Reading mutations in a nanobody against a Uma2 family endonuclease

The target is a Uma2 family endonuclease from Cyanophyceae, possibly a single domain of it: MQSIIQNPDSVKLIVEVVSTNWRDDYYNKLRDYEEMGIEEYWILDYAALGARKFIGNPKQPTIFVCHLVDGEYQMTSFTGNSPIVSPTFPQFNLSAQEIFDLAL

The starting binder is a nanobody: QVQLVESGGGLVQAGDSLRLSCAASGRTGLILIMGWFRQAPGKERERVASIIWSGGSTDYADSVKGRFTISRDNAKRTLYLQMNTLKPEDTAVYYCAALWLPGGIYWGQGTQVTVSS

Modelled complex:
Amino acid sequence: MQSIIQNPDSVKLIVEVVSTNWRDDYYNKLRDYEEMGIEEYWILDYAALGARKFIGNPKQPTIFVCHLVDGEYQMTSFTGNSPIVSPTFPQFNLSAQEIFDLAL
Amino acid sequence: QVQLVESGGGLVQAGDSLRLSCAASGRTGLILIMGWFRQAPGKERERVASIIWSGGSTDYADSVKGRFTISRDNAKRTLYLQMNTLKPEDTAVYYCAALWLPGGIYWGQGTQVTVSS
């Protein structure tokens, strides 16, 4: 399930909210968006469905920000009350927990 | 900027139904999550129901499951809460909230729901 922010000439941000097919968001879509040159890709794993190598042990709700650097995504994870860092939108000032409090 | 405007609150008897609406207006952006929250006097605000905007997946607080239904109209950018079988414990100010990227989280001003026994 895809949400897109763009200007007339390019896509700046794609956000995927994780569902039961979580492997698609972490592998296939990540690869596809990287190859397309999408500047920033977020994975919102609010239900903690991803594998433990991504979201930890015990599993916890996690937001990933993938930022394109020299054609490759650099993935950073955010949990709890730490502020999310978006290189594309540096004024963004919310924690993962603040976002998850809306959904959970 | 973004505005969320709730409507549909009022005074009703226990067992009655109400439908709340929340109209989202403002500059273009991306709604990811919307929800209904409520706050009774002297209590902390609590989540009532939420919806993931793009896919329509919903979640409900245990206290309202089976009685309340959250829904949305994408074309009108409007969130709804159908509240059936209302109880005095449902008395609160009901707030609409939205995660609107890249701007953040926005809240409405609230609408009062009062359920008399």

The site is largely hydrophobic. It includes the target's strand residues Val15, Val17 and Trp42, loop residues Tyr46, Phe89, Phe92 and Leu94, and a C-terminal helix bearing Ile99, Leu102 and Ala103. Numbering runs sequentially along each chain and follows no antibody scheme.

All structures and binding outcomes here are computed, not measured. Each candidate is made from the best design so far, the template, and compared with it.

Binder Ser50, in CDR2, rests against target Ala103 and hydrogen-bonds to its backbone. What is your verdict on S50L: a help, a hindrance, or neither?

Prediction: A large hindrance. No reliable pose emerges. Leucine lacks the hydroxyl for that bond and may also be too bulky.

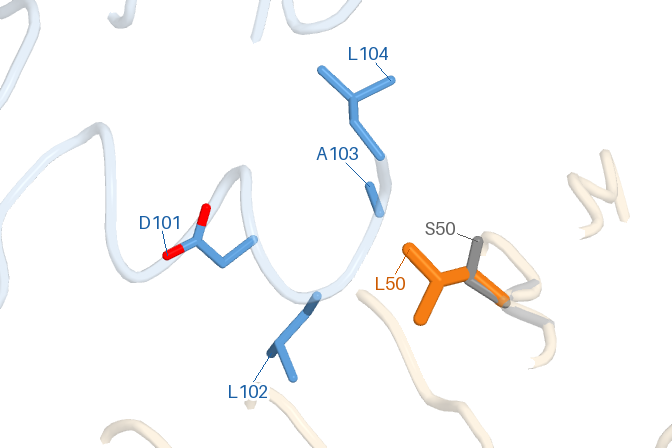
S50L laid onto the template's pose near target Leu102 and Ala103, with the old side chain gray, the new one orange and target residues blue. In every panel, a dashed line is a polar contact in that particular model; a bond that most other predictions lack is treated as absent in the text.

Binder Gly55, in CDR2, only grazes target Met1. Could you tell me whether G55D tends to improve or spoil binding?

Prediction: It tends to improve it, and this candidate becomes the template. Asp55 lies against target Met1, so the gain may come from adding a side chain within reach of it.

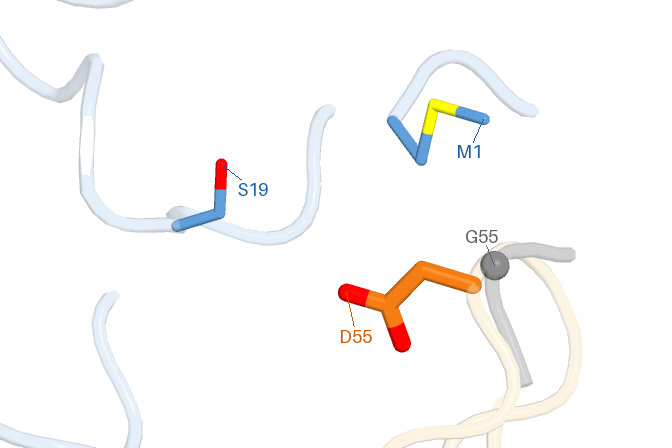
G55D with target Met1 and Ser19.

In CDR1, binder Leu30 touches target Ser3, Ile4 and Ile5, while binder Ile33 meets target Leu102 and Ala103. If a candidate with L30W and I33L were built, would it beat the template?

Prediction: Probably not; it would fall far short. The pose shifts, Trp30 moves to target Phe89, and Leu33 keeps only target Leu102. Binder Leu101 gains target Leu13, while binder Ile52 loses target Tyr46. Either mutation could be responsible.

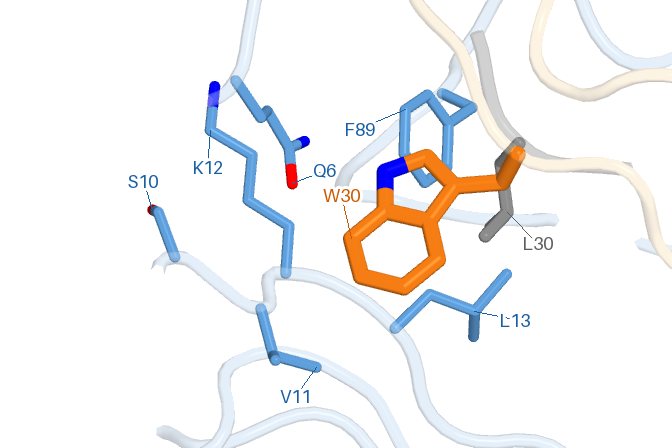
L30W, with the old binder laid onto the new pose, near target Gln6, Leu13 and Phe89.

Binder Ile33 sits on the target helix at Leu102 and Ala103. Will I33V let the binder engage more strongly?

Prediction: No, much less strongly. Val33 touches the same residues, so the contacts do not explain the drop. Perhaps the missing methyl group loosens a close fit.

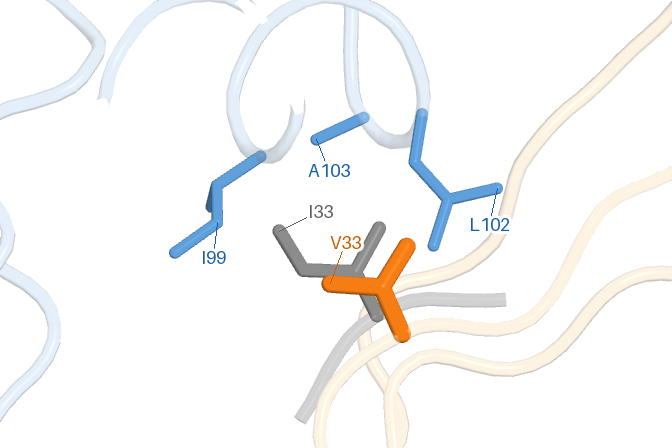
I33V with target Ile99, Leu102 and Ala103.

Binder Ile105, in CDR3, contacts target Leu94 and Leu102, sharing the latter with binder Ile33. If I33L and I105L were adopted together, would they be worth keeping?

Prediction: No, binding declines sharply. The binder cannot be placed with confidence. Leucine is the size of isoleucine but branches differently, so shape probably matters at one or both positions.

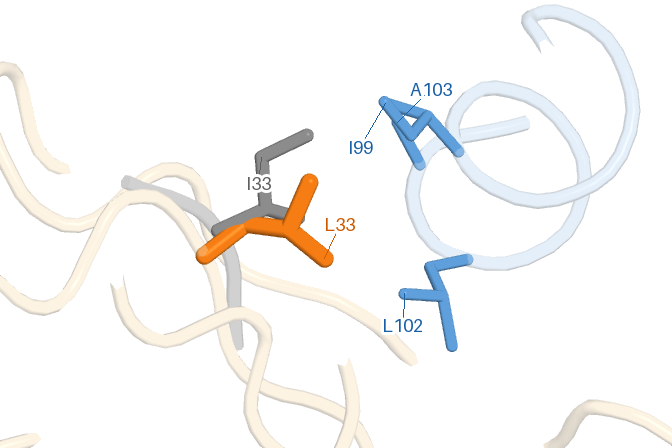
I33L with target Ile99, Leu102 and Ala103.

Binder Gly104, in CDR3, brushes target Phe92 and Leu94. Would dropping G104V from the panel mean missing a better binder?

Prediction: No, drop it; binding declines greatly. The pose shifts and Val104 finds no stable contact. Binder Ile52 and Leu101 lose target Tyr46 and Trp42, respectively, and binder Asp55 approaches the like-charged target Glu16. Binder Ser54 gains a hydrogen bond to the backbone of target Val15, and binder Leu99 reaches target Leu94, apparently without making up the loss.

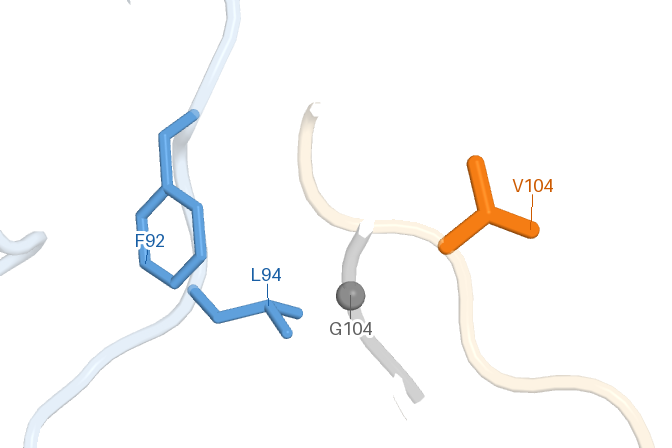
G104V with target Phe92 and Leu94.

G104L puts leucine in place of that same glycine beside target Phe92 and Leu94. Is it a help, a hindrance, or neither?

Prediction: A large hindrance. No dependable pose is found. Taken with valine, this suggests that the loop has little room here or needs a backbone shape that glycine allows.

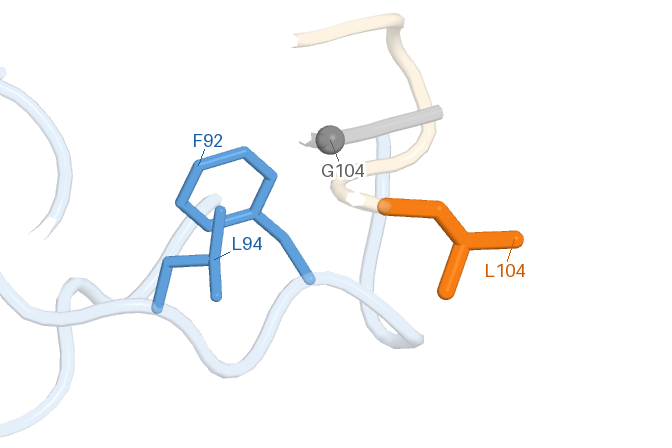
G104L with target Phe92 and Leu94.

Binder Ile52, in CDR2, lies against target Val17 and Tyr46, while binder Gly104 skims target Phe92 and Leu94. Do I52P and G104A together tend to improve or spoil binding?

Prediction: They tend to spoil it, badly. The pose is uncertain. Proline may distort CDR2, or even alanine may disturb CDR3; the pair cannot separate these effects.

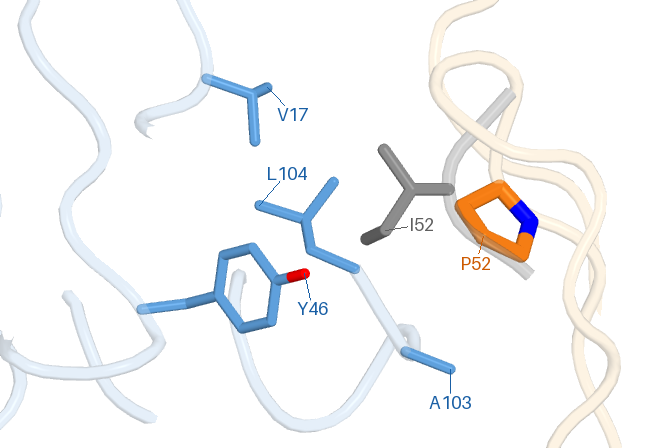
I52P with target Val17, Tyr46, Ala103 and Leu104.

L30V shortens the binder side chain that meets target Ser3, Ile4 and Ile5. Assuming this candidate were built, would it beat the template?

Prediction: Probably not; they would be about even, and the template stays. Val30 keeps target Ser3 and Ile5, so the contact with Ile4 seems dispensable.

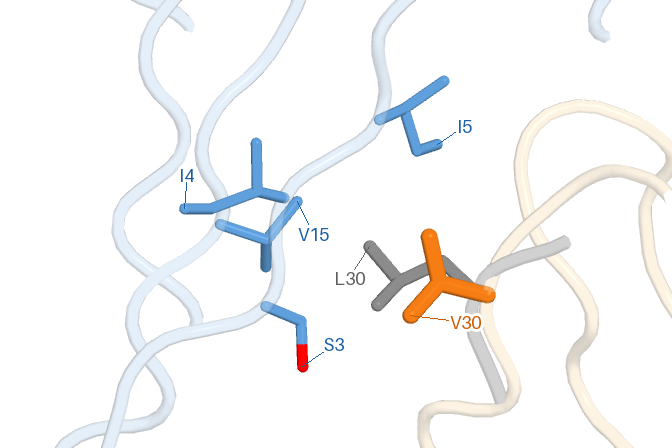
L30V with target Ser3, Ile4, Ile5 and Val15.

Binder Asp59, in CDR2, hardly reaches target Ala103 and Leu104, while binder Ile105 rests on target Leu94 and Leu102. Will D59Y with I105L strengthen the grip?

Prediction: No, it becomes much weaker. Tyr59 meets target Tyr46 and Leu104, but Leu105 loses target Leu94 and binder Arg47 loses target Ala103. Both candidates containing I105L so far fare poorly, though neither isolates it.

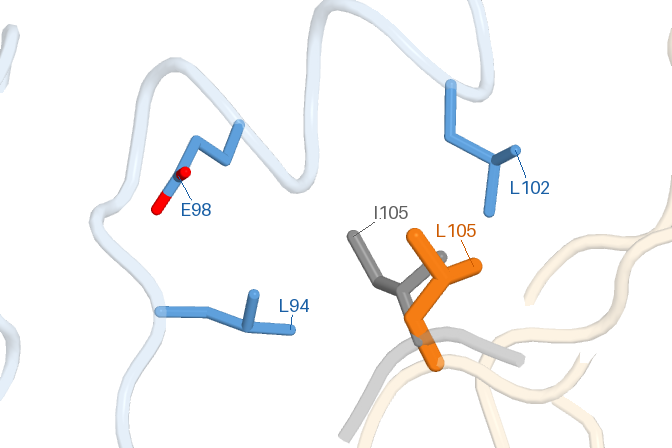
I105L with target Leu94, Glu98 and Leu102.

Binder Ser54, in CDR2, touches target Met1, and binder Pro102, in CDR3, touches target Ile5 and Phe89. Would S54Y with P102I be worth keeping?

Prediction: No, binding declines steeply. There is no trustworthy pose to inspect. Losing proline may relax CDR3, or tyrosine may crowd the target's N-terminus.

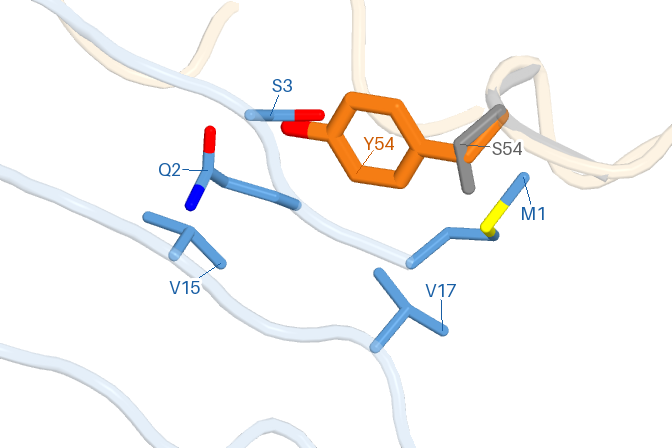
S54Y laid onto the template's pose near target Met1, Ser3, Val15 and Val17.

S50G removes the binder side chain that bonds to the backbone of target Ala103. Would skipping it mean missing a better binder?

Prediction: No, skip it; binding declines. Gly50 makes only glancing contact with target Leu102 and Ala103, and binder Arg47 loses target Ala103. Since leucine also falls short, a small hydrogen-bonding side chain seems to suit this spot.

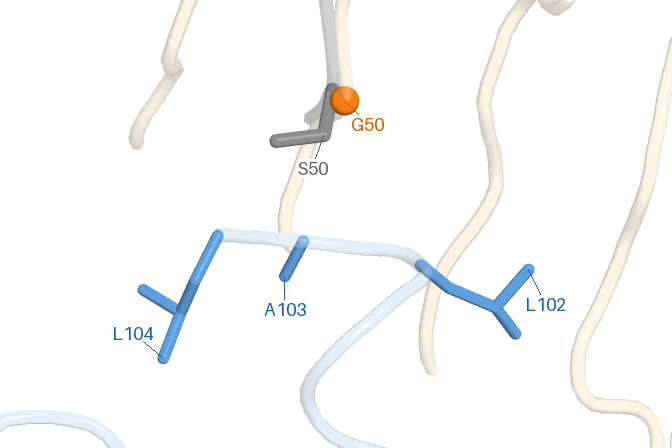
S50G with target Leu102, Ala103 and Leu104.

Binder Leu99, in CDR3, presses against target Ile99. How would you judge L99A: a help, a hindrance, or neither?

Prediction: A large hindrance. Ala99 just grazes target Leu102. Binder Ile33 picks up target Ile99, but alanine probably leaves a hydrophobic space unfilled.

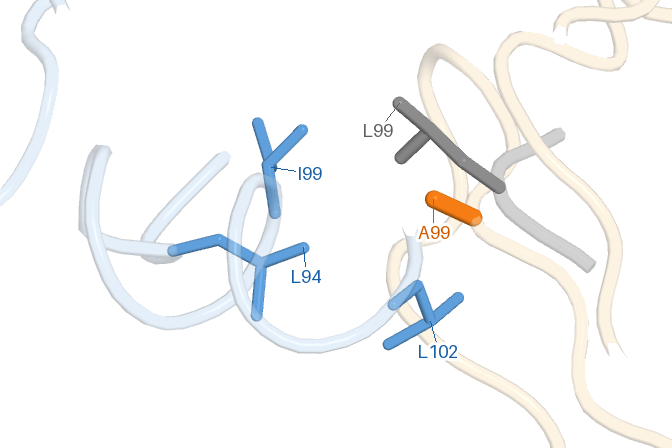
L99A with target Leu94, Ile99 and Leu102.

L30Y brings an aromatic ring to the binder position beside target Ser3, Ile4 and Ile5. Would you say it tends to improve or spoil binding?

Prediction: It tends to spoil it, by a wide margin. Tyr30 retains only target Ser3. A large ring may not fit here, which would also agree with the tryptophan and valine candidates.

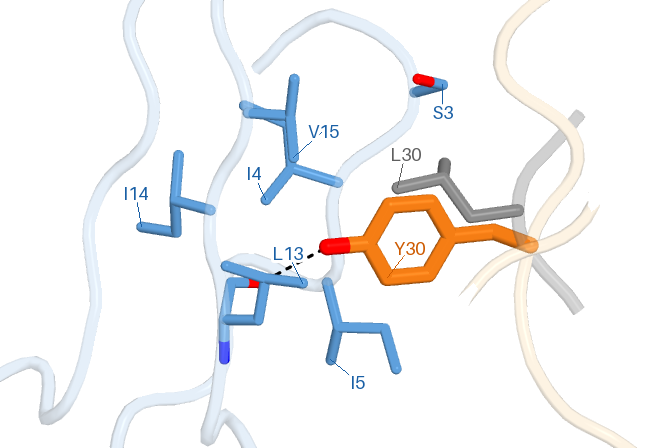
L30Y with target Ser3, Ile4, Ile5 and Val15.

Binder Leu32, in CDR1, contacts target Val15. If L32Y were built, would it outdo the template?

Prediction: Most likely, yes, and it becomes the template, with G55D retained. Tyr32 spans target Val15 and Val17, and binder Leu101 now reaches Val15 too. The ring plausibly covers more of this hydrophobic strand.

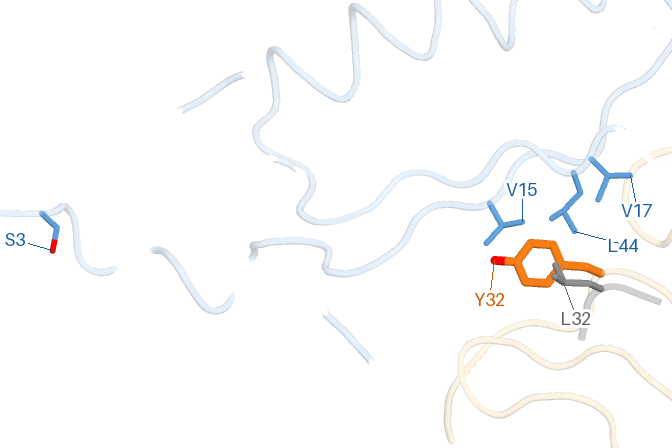
L32Y with target Ser3, Val15, Val17 and Leu44.

In this template, binder Leu30 has no stable target contact, and binder Tyr32 covers target Val15 and Val17. Will L30S with Y32H let the binder engage more strongly?

Prediction: Yes, more strongly, and both are carried forward. Ser30 also lacks a steady partner, and His32 keeps only target Val15. The contacts do not explain the gain, and neither mutation can be credited alone.

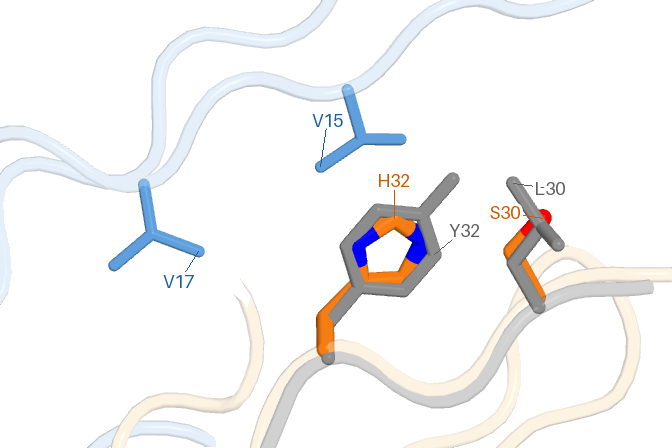
Y32H and L30S with target Val15 and Val17.

The best design overall carries L30S, L32H and G55D, and is predicted to bind far better than the start, with a confidently modelled interface: QVQLVESGGGLVQAGDSLRLSCAASGRTGSIHIMGWFRQAPGKERERVASIIWSDGSTDYADSVKGRFTISRDNAKRTLYLQMNTLKPEDTAVYYCAALWLPGGIYWGQGTQVTVSS

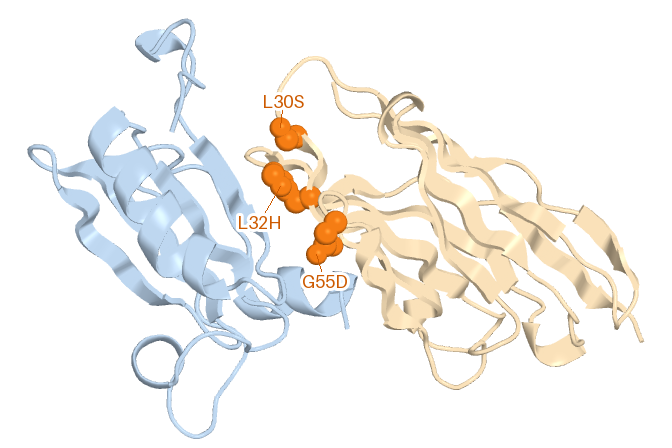
The final complex, with the target pale blue, the binder pale orange and side chains that differ from the start as orange spheres.

The predictions favor a closely fitted hydrophobic surface around the target helix, supplied by binder Ile33, Phe37, Leu99 and Ile105. Beside it, binder Ser50 and Arg47 hydrogen-bond to the backbone of target Ala103 and Leu104, respectively. The nonpolar binder residues Ile52, Leu101 and Pro102 cover the target's strands and aromatic loop residues.

They also favor a ring at binder position 32, either tyrosine or histidine paired with Ser30, and aspartate at 55, although its contact with target Met1 is absent from the final interface. They favor keeping binder Ser50 and Gly104, and weigh against shortening Ile33 or Leu99 or placing a large aromatic at 30. Near the target helix, even a conservative swap can carry a large predicted cost.